# Tuning an antibody Fv against a pyrin domain-containing protein

The target is a pyrin domain-containing protein from Theria: MGITPRNILMNILEDLIEEELKKFKFQLEDPPLKDFGPLPRSQLHSAQPVDLAELLIRHYGVNYAVEVTKAVLEIINQRDLVEKLEQAIEKGKNRSN

The starting Fv, with heavy (HC) and light (LC) chains each numbered sequentially: VH: EVQLVESGGGLVQPGGSLRLSCAASGFTSSSSYMHWVRQAPGKGLEWVARIFTGSGDKRYADSVKGRFTISADTSKNTAYLQMNSLRAEDTAVYYCSRPYVPGSGREDVWGQGTLVTVSS VL: DIQMTQSPSSLSASVGDRVTITCRASQDIGDDLAWYQQKPGKAPKLLIYSADTLASGVPSRFSGSRSGTDFTLTISSLQPEDFATYYCQQEDLYSTTFGQGTKVEIK

All structures here are computed, and every outcome is a prediction drawn from the modelled interface rather than a measurement.

## Round 1: HC Ser31Val + HC Ser104Pro + LC Tyr94Asn

This combination ranks lower than the starting design, which remains the reference. In CDR-L3, Tyr94 lies against target Ile89, Gly92 and Lys93 and hydrogen-bonds to the Ile89 backbone. The shorter Asn reaches only Lys93. Both HC serines were marginal contacts, so the lost ring is a plausible cause, though it is not tested alone.

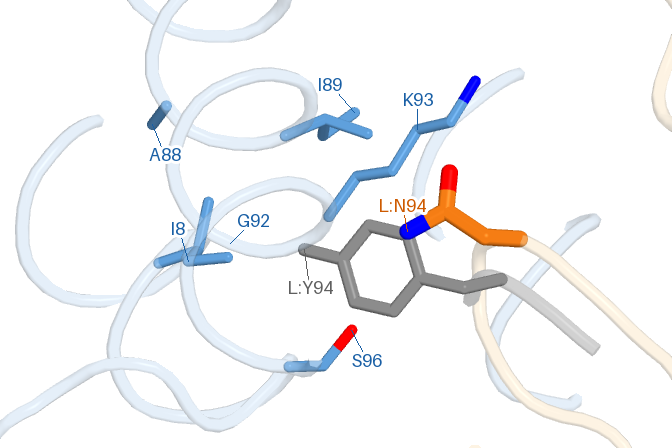
LC Tyr94Asn near target Ile89, Gly92 and Lys93, with the old side chain gray, the new one orange and target residues blue. The close-ups each come from a single predicted structure, whose polar contacts are dashed; the text counts only contacts that most of the models share.

## Round 2: HC Tyr33Phe + LC Asp32Ser

The pair is predicted to be helpful and becomes the reference. In CDR-H1, Phe33 gives up tyrosine's hydrogen bond to the target Asn63 backbone but still rests against Asn63, Tyr64 and Glu67, suggesting that the ring matters more than its hydroxyl. Ser32 in CDR-L1 only grazes the target, while LC Asp52 gains a salt bridge to target Arg58. Either change could be responsible.

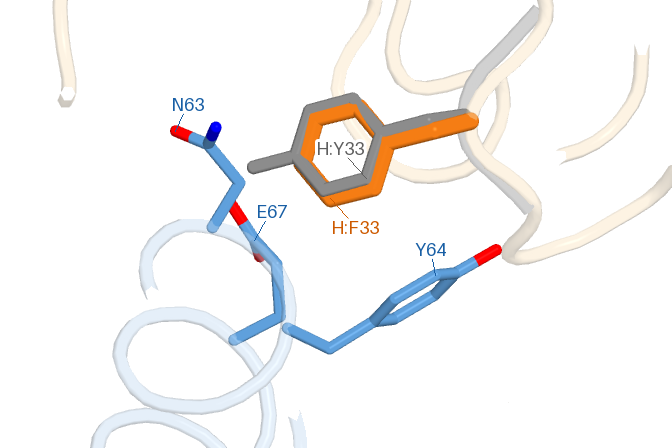
HC Tyr33Phe beside target Asn63, Tyr64 and Glu67.

## Round 3: HC Phe52Tyr + LC Tyr94Asn

These changes are predicted to be harmless but bring no gain, so the reference stays. In CDR-H2, Tyr52 meets target Tyr64 and Glu67 just as Phe did. Asn94 again keeps only target Lys93. The contacts do not explain why that loss is tolerated here, which cautions against blaming Asn94 alone for round 1.

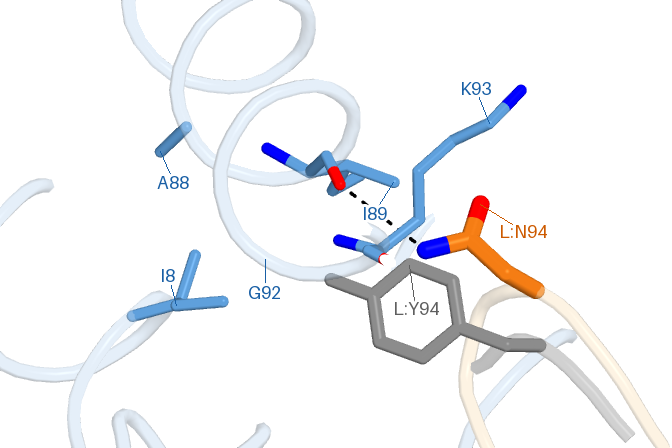
LC Tyr94Asn with target Ile89, Gly92 and Lys93.

## Round 4: HC Phe52Lys + LC Tyr94Asp

The calculation strongly disfavors this variant, and it is dropped. It cannot be placed reliably on the target, so its contacts are unknown. Swapping both rings for charged groups may cost too much at once, since burying a charge means stripping away its water.

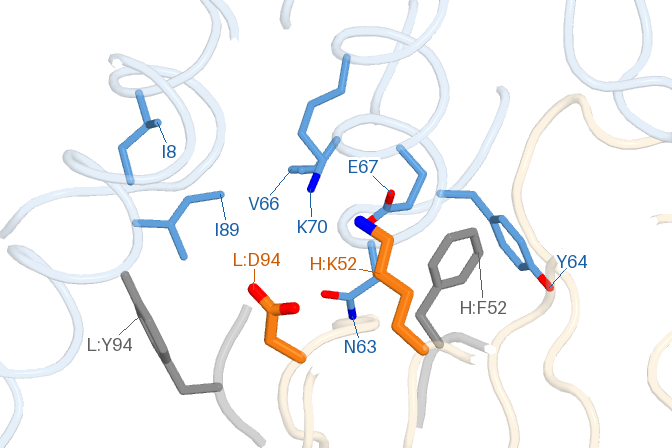
LC Tyr94Asp and HC Phe52Lys laid onto the earlier design's pose, near target Tyr64, Glu67 and Ile89.

## Round 5: HC Gly103Gln + LC Tyr94Leu

The modelled interaction gets weaker, and the reference holds. Gln103 in CDR-H3 leans on target His59, which Gly only brushed. Leu94 retains target Ile89 and Lys93 but loses Gly92 and cannot make tyrosine's side-chain hydrogen bonds. LC Asp31 and Asp52 also lose their salt bridges to target Arg58, so the cost may be spread across the interface.

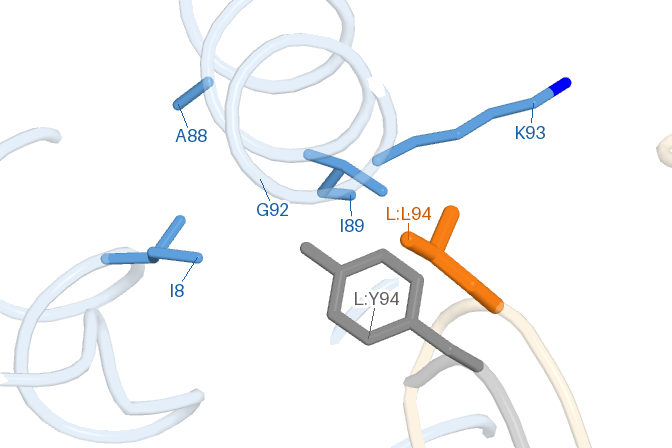
LC Tyr94Leu beside target Ile89, Gly92 and Lys93.

## Round 6: HC Arg106Leu + LC Leu93Trp

This pair is predicted to be harmful and is set aside. Leu106 in CDR-H3 still touches target Asp35 but has no charge to keep the salt bridge. In CDR-L3, Trp93 keeps target Ile89 and trades Pro5 and Val62 for Val66, while LC Glu91 loses its hydrogen bond to target Asn63. The indole may be too bulky for a hydrophobic spot that fits leucine.

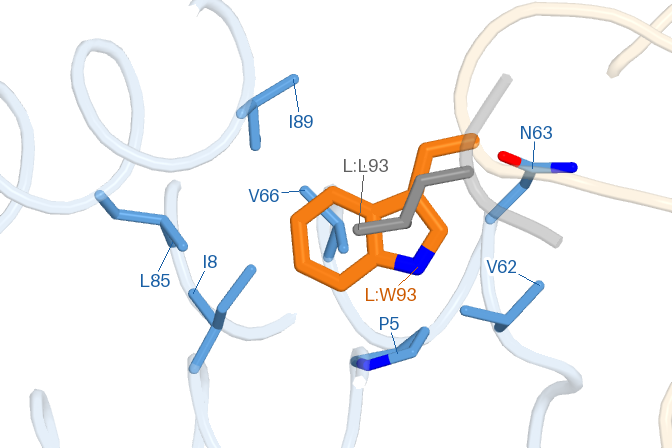
LC Leu93Trp among target Pro5, Val62, Val66 and Ile89.

## Round 7: HC Ser31Asp + HC Val101Pro + LC Tyr94Trp

The trio ranks higher, and all of it carries forward. Asp31 settles against target Leu33, a firmer contact than Ser made. Pro101 keeps target Phe36 and Tyr64 and adds Tyr60, perhaps also stiffening CDR-H3, where the HC Pro99 backbone now hydrogen-bonds to Tyr64. Trp94 retains target Gly92, Lys93 and the hydrogen bond to the Ile89 backbone, and its larger ring reaches Ile8. Each could contribute.

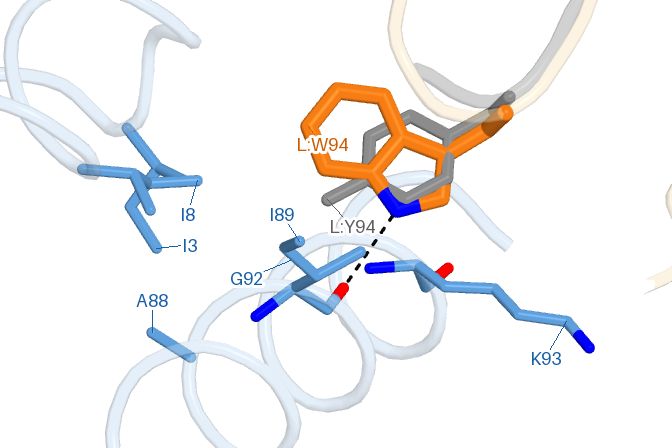
LC Tyr94Trp with target Ile8, Ile89, Gly92 and Lys93.

## Round 8: HC Thr28Asp + HC Phe33Lys + HC Tyr100Arg

This variant is expected to be a much weaker binder and is discarded. Asp28 in CDR-H1 gains a salt bridge to target Lys34, but Lys33 lets go of Asn63 and Glu67, and Arg100 in CDR-H3 leaves Asp35. HC Pro101 also slips off target Phe36 and Tyr60. A new ion pair at the edge apparently cannot replace the broad contact that rings provide.

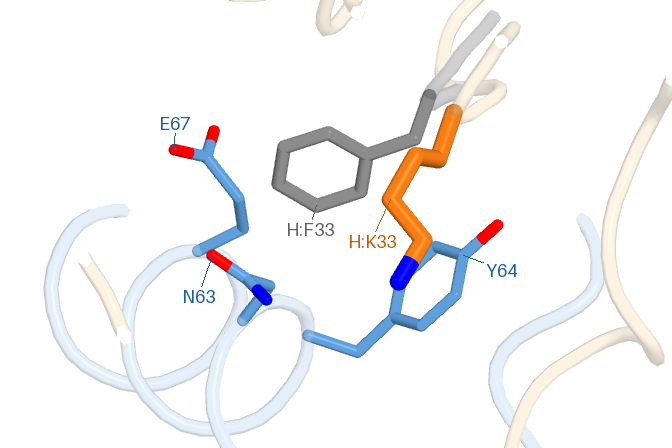
HC Phe33Lys near target Asn63, Tyr64 and Glu67.

## Round 9: HC Phe33Tyr + LC Trp94Arg

The calculation disfavors the pair, leaving the reference unchanged. Tyr33 regains its hydrogen bond to the target Asn63 backbone. Arg94 bonds to the backbone of target Gly92 instead of Ile89 and loses Ile8. It also puts a positive charge beside target Lys93, probably a poorer match than the neutral indole.

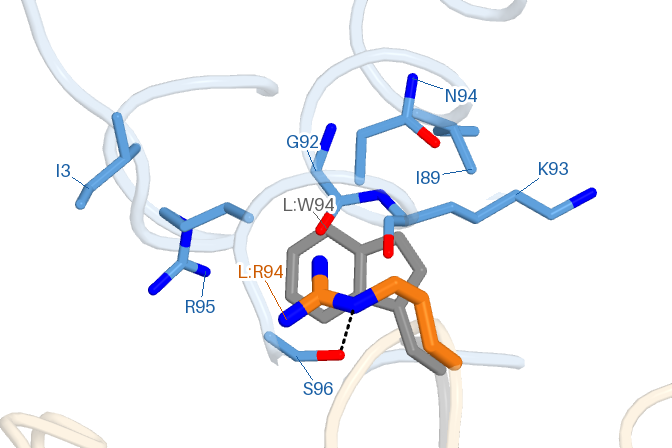
LC Trp94Arg beside target Ile89, Gly92 and Lys93.

## Round 10: HC Phe33Leu + LC Trp94Ser

The design ranks lower, and neither change is kept. Leu33 holds target Tyr64 but loses Asn63 and Glu67, hinting that hydrophobicity without a flat ring is not enough there. Little Ser94 touches only target Lys93, giving up Ile8, Gly92 and the bond to Ile89.

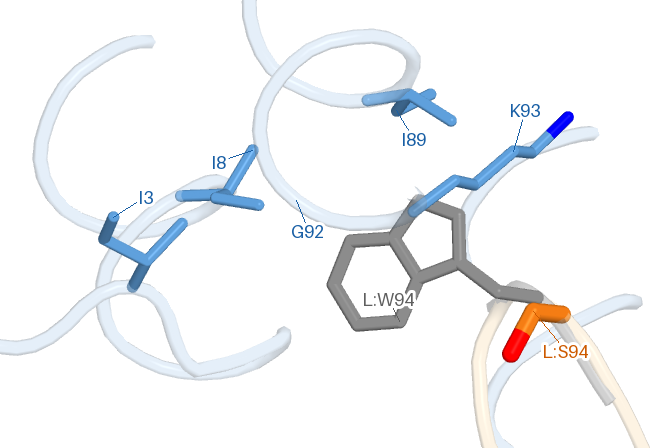
LC Trp94Ser with target Ile8, Ile89, Gly92 and Lys93.

## Round 11: HC Ser29Phe + HC Tyr100Lys

The modelled interaction is about unchanged, so the reference stands. Position 29 in CDR-H1 makes no lasting contact as either Ser or Phe. Lys100 abandons target Asp35 despite their opposite charges, and HC Pro99 loses its bond to target Tyr64. HC Ser104 picks up target Phe36, which may partly compensate.

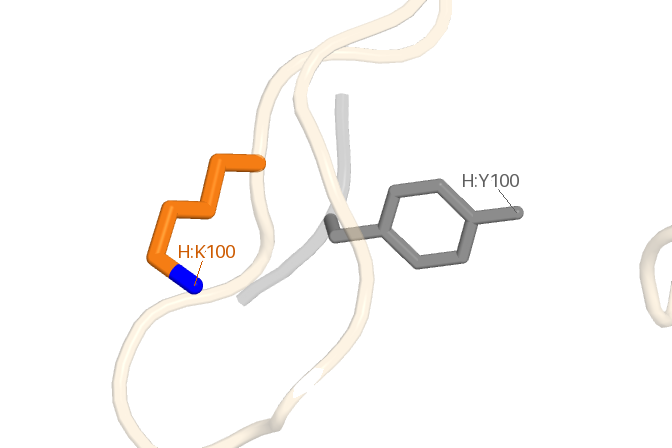
HC Tyr100Lys, with the old binder laid onto the new pose and no target residue close enough to draw.

## Round 12: HC Phe52Pro + HC Pro102Arg

The calculation favors this pair, making it the new reference. Pro52 gives up phenylalanine's contact with target Glu67, so that ring appears dispensable. In CDR-H3, Arg102 stays against target Tyr60, loses Gly61 and adds a main-chain hydrogen bond with Tyr60. Proline has no backbone NH to donate, so replacing it may enable that bond, although the changes are not tested separately here.

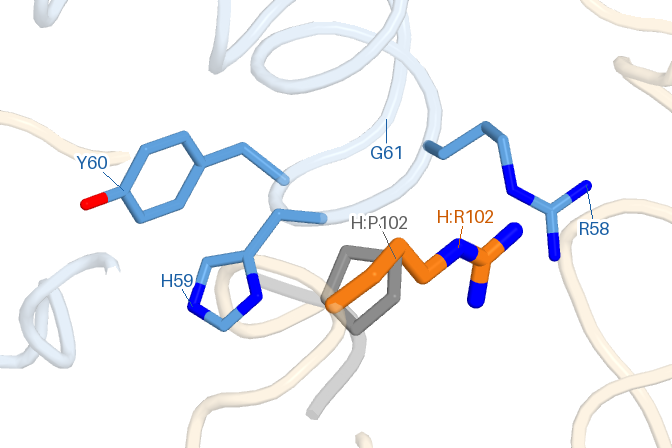
HC Pro102Arg beside target Tyr60 and Gly61.

## Round 13: HC Pro52Phe + HC Tyr100Arg + HC Arg106Pro

These changes are predicted to be harmful and are not adopted. Phe52 recovers target Glu67, but Arg100 loses tyrosine's contact with target Asp35, and Pro106 forfeits the salt bridge to it. HC Ser104 moves in to hydrogen-bond with the Asp35 backbone, seemingly too little to make up the difference.

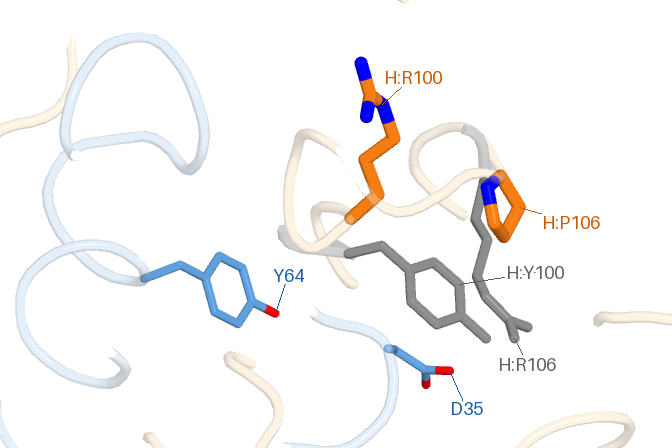
HC Tyr100Arg and HC Arg106Pro with target Asp35 and Tyr64.

## Round 14: HC Pro52Phe + HC Arg106Pro + LC Ser32Asp

This variant is expected to bind more weakly, and the reference stays. Phe52 again reaches target Glu67, and Asp32 only skims Ile57 and Val62. Pro106 removes the salt bridge to target Asp35, while HC Gly103 loses its main-chain bond with target His59. Every variant lacking Arg106 has ranked lower, which suggests its charge matters, though other changes always came with it.

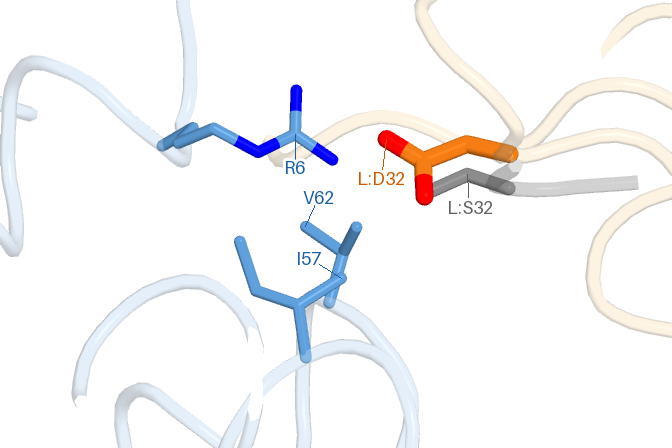
LC Ser32Asp near target Ile57 and Val62.

## Round 15: HC Tyr100Lys + LC Trp94Tyr

The modelled interaction weakens, and the pair is dropped. Lys100 again leaves target Asp35, as does neighboring HC Pro101. Tyr94 keeps the bond to the target Ile89 backbone but falls short of Ile8. Since Lys100 was tolerated in round 11, the smaller ring at 94 is a reasonable suspect, though the backgrounds differ.

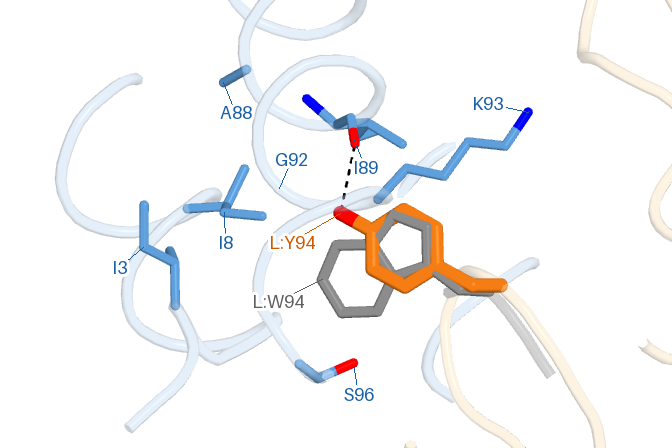
LC Trp94Tyr with target Ile8, Ile89, Gly92 and Lys93.

## The best design

The round 12 design is the best overall and ranks far higher than the start, with a confidently predicted interface. It carries HC Ser31Asp + Tyr33Phe + Phe52Pro + Val101Pro + Pro102Arg and LC Asp32Ser + Tyr94Trp.

Its sequence is: VH: EVQLVESGGGLVQPGGSLRLSCAASGFTSSDSFMHWVRQAPGKGLEWVARIPTGSGDKRYADSVKGRFTISADTSKNTAYLQMNSLRAEDTAVYYCSRPYPRGSGREDVWGQGTLVTVSS VL: DIQMTQSPSSLSASVGDRVTITCRASQDIGDSLAWYQQKPGKAPKLLIYSADTLASGVPSRFSGSRSGTDFTLTISSLQPEDFATYYCQQEDLWSTTFGQGTKVEIK

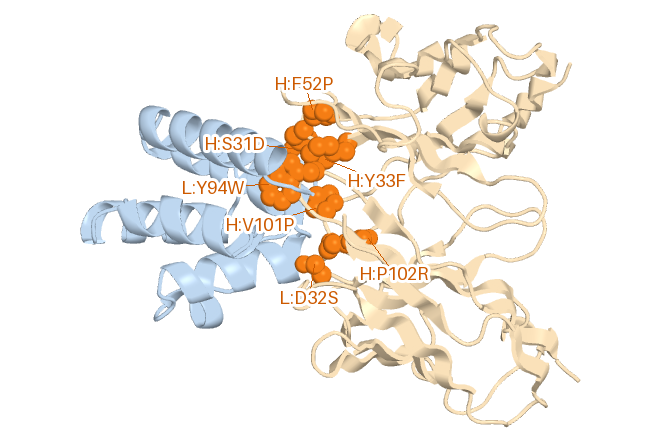
The final complex, with the target pale blue, the binder pale orange and side chains that differ from the start as orange spheres.

## What this target wants

Around target Asn63 and Tyr64, the predictions favor a flat ring at HC 33, with HC Arg50 and LC Glu91 hydrogen-bonding to Asn63. In CDR-L3, they favor leucine at 93 against target Pro5, Val62 and Ile89, and tryptophan at 94, which reaches Ile8 while bonding to the Ile89 backbone.

In CDR-H3, the favored design has Tyr100 and Pro101 covering target Asp35, Phe36 and Tyr64, with the main chain at 102 and 103 bonding to Tyr60 and His59. Complementary charges complete it: HC Arg98 and Arg106 for target Asp35, and LC Asp31 and Asp52 for target Arg58.

The predictions argue against losing the ring at HC 33, enlarging LC 93, putting a charge at LC 94 or removing HC Arg106. Lys or Arg at HC 100 fails to pair with target Asp35, so an opposite charge nearby is no guarantee of a salt bridge. Because the changes always came in groups, each of these preferences remains an inference.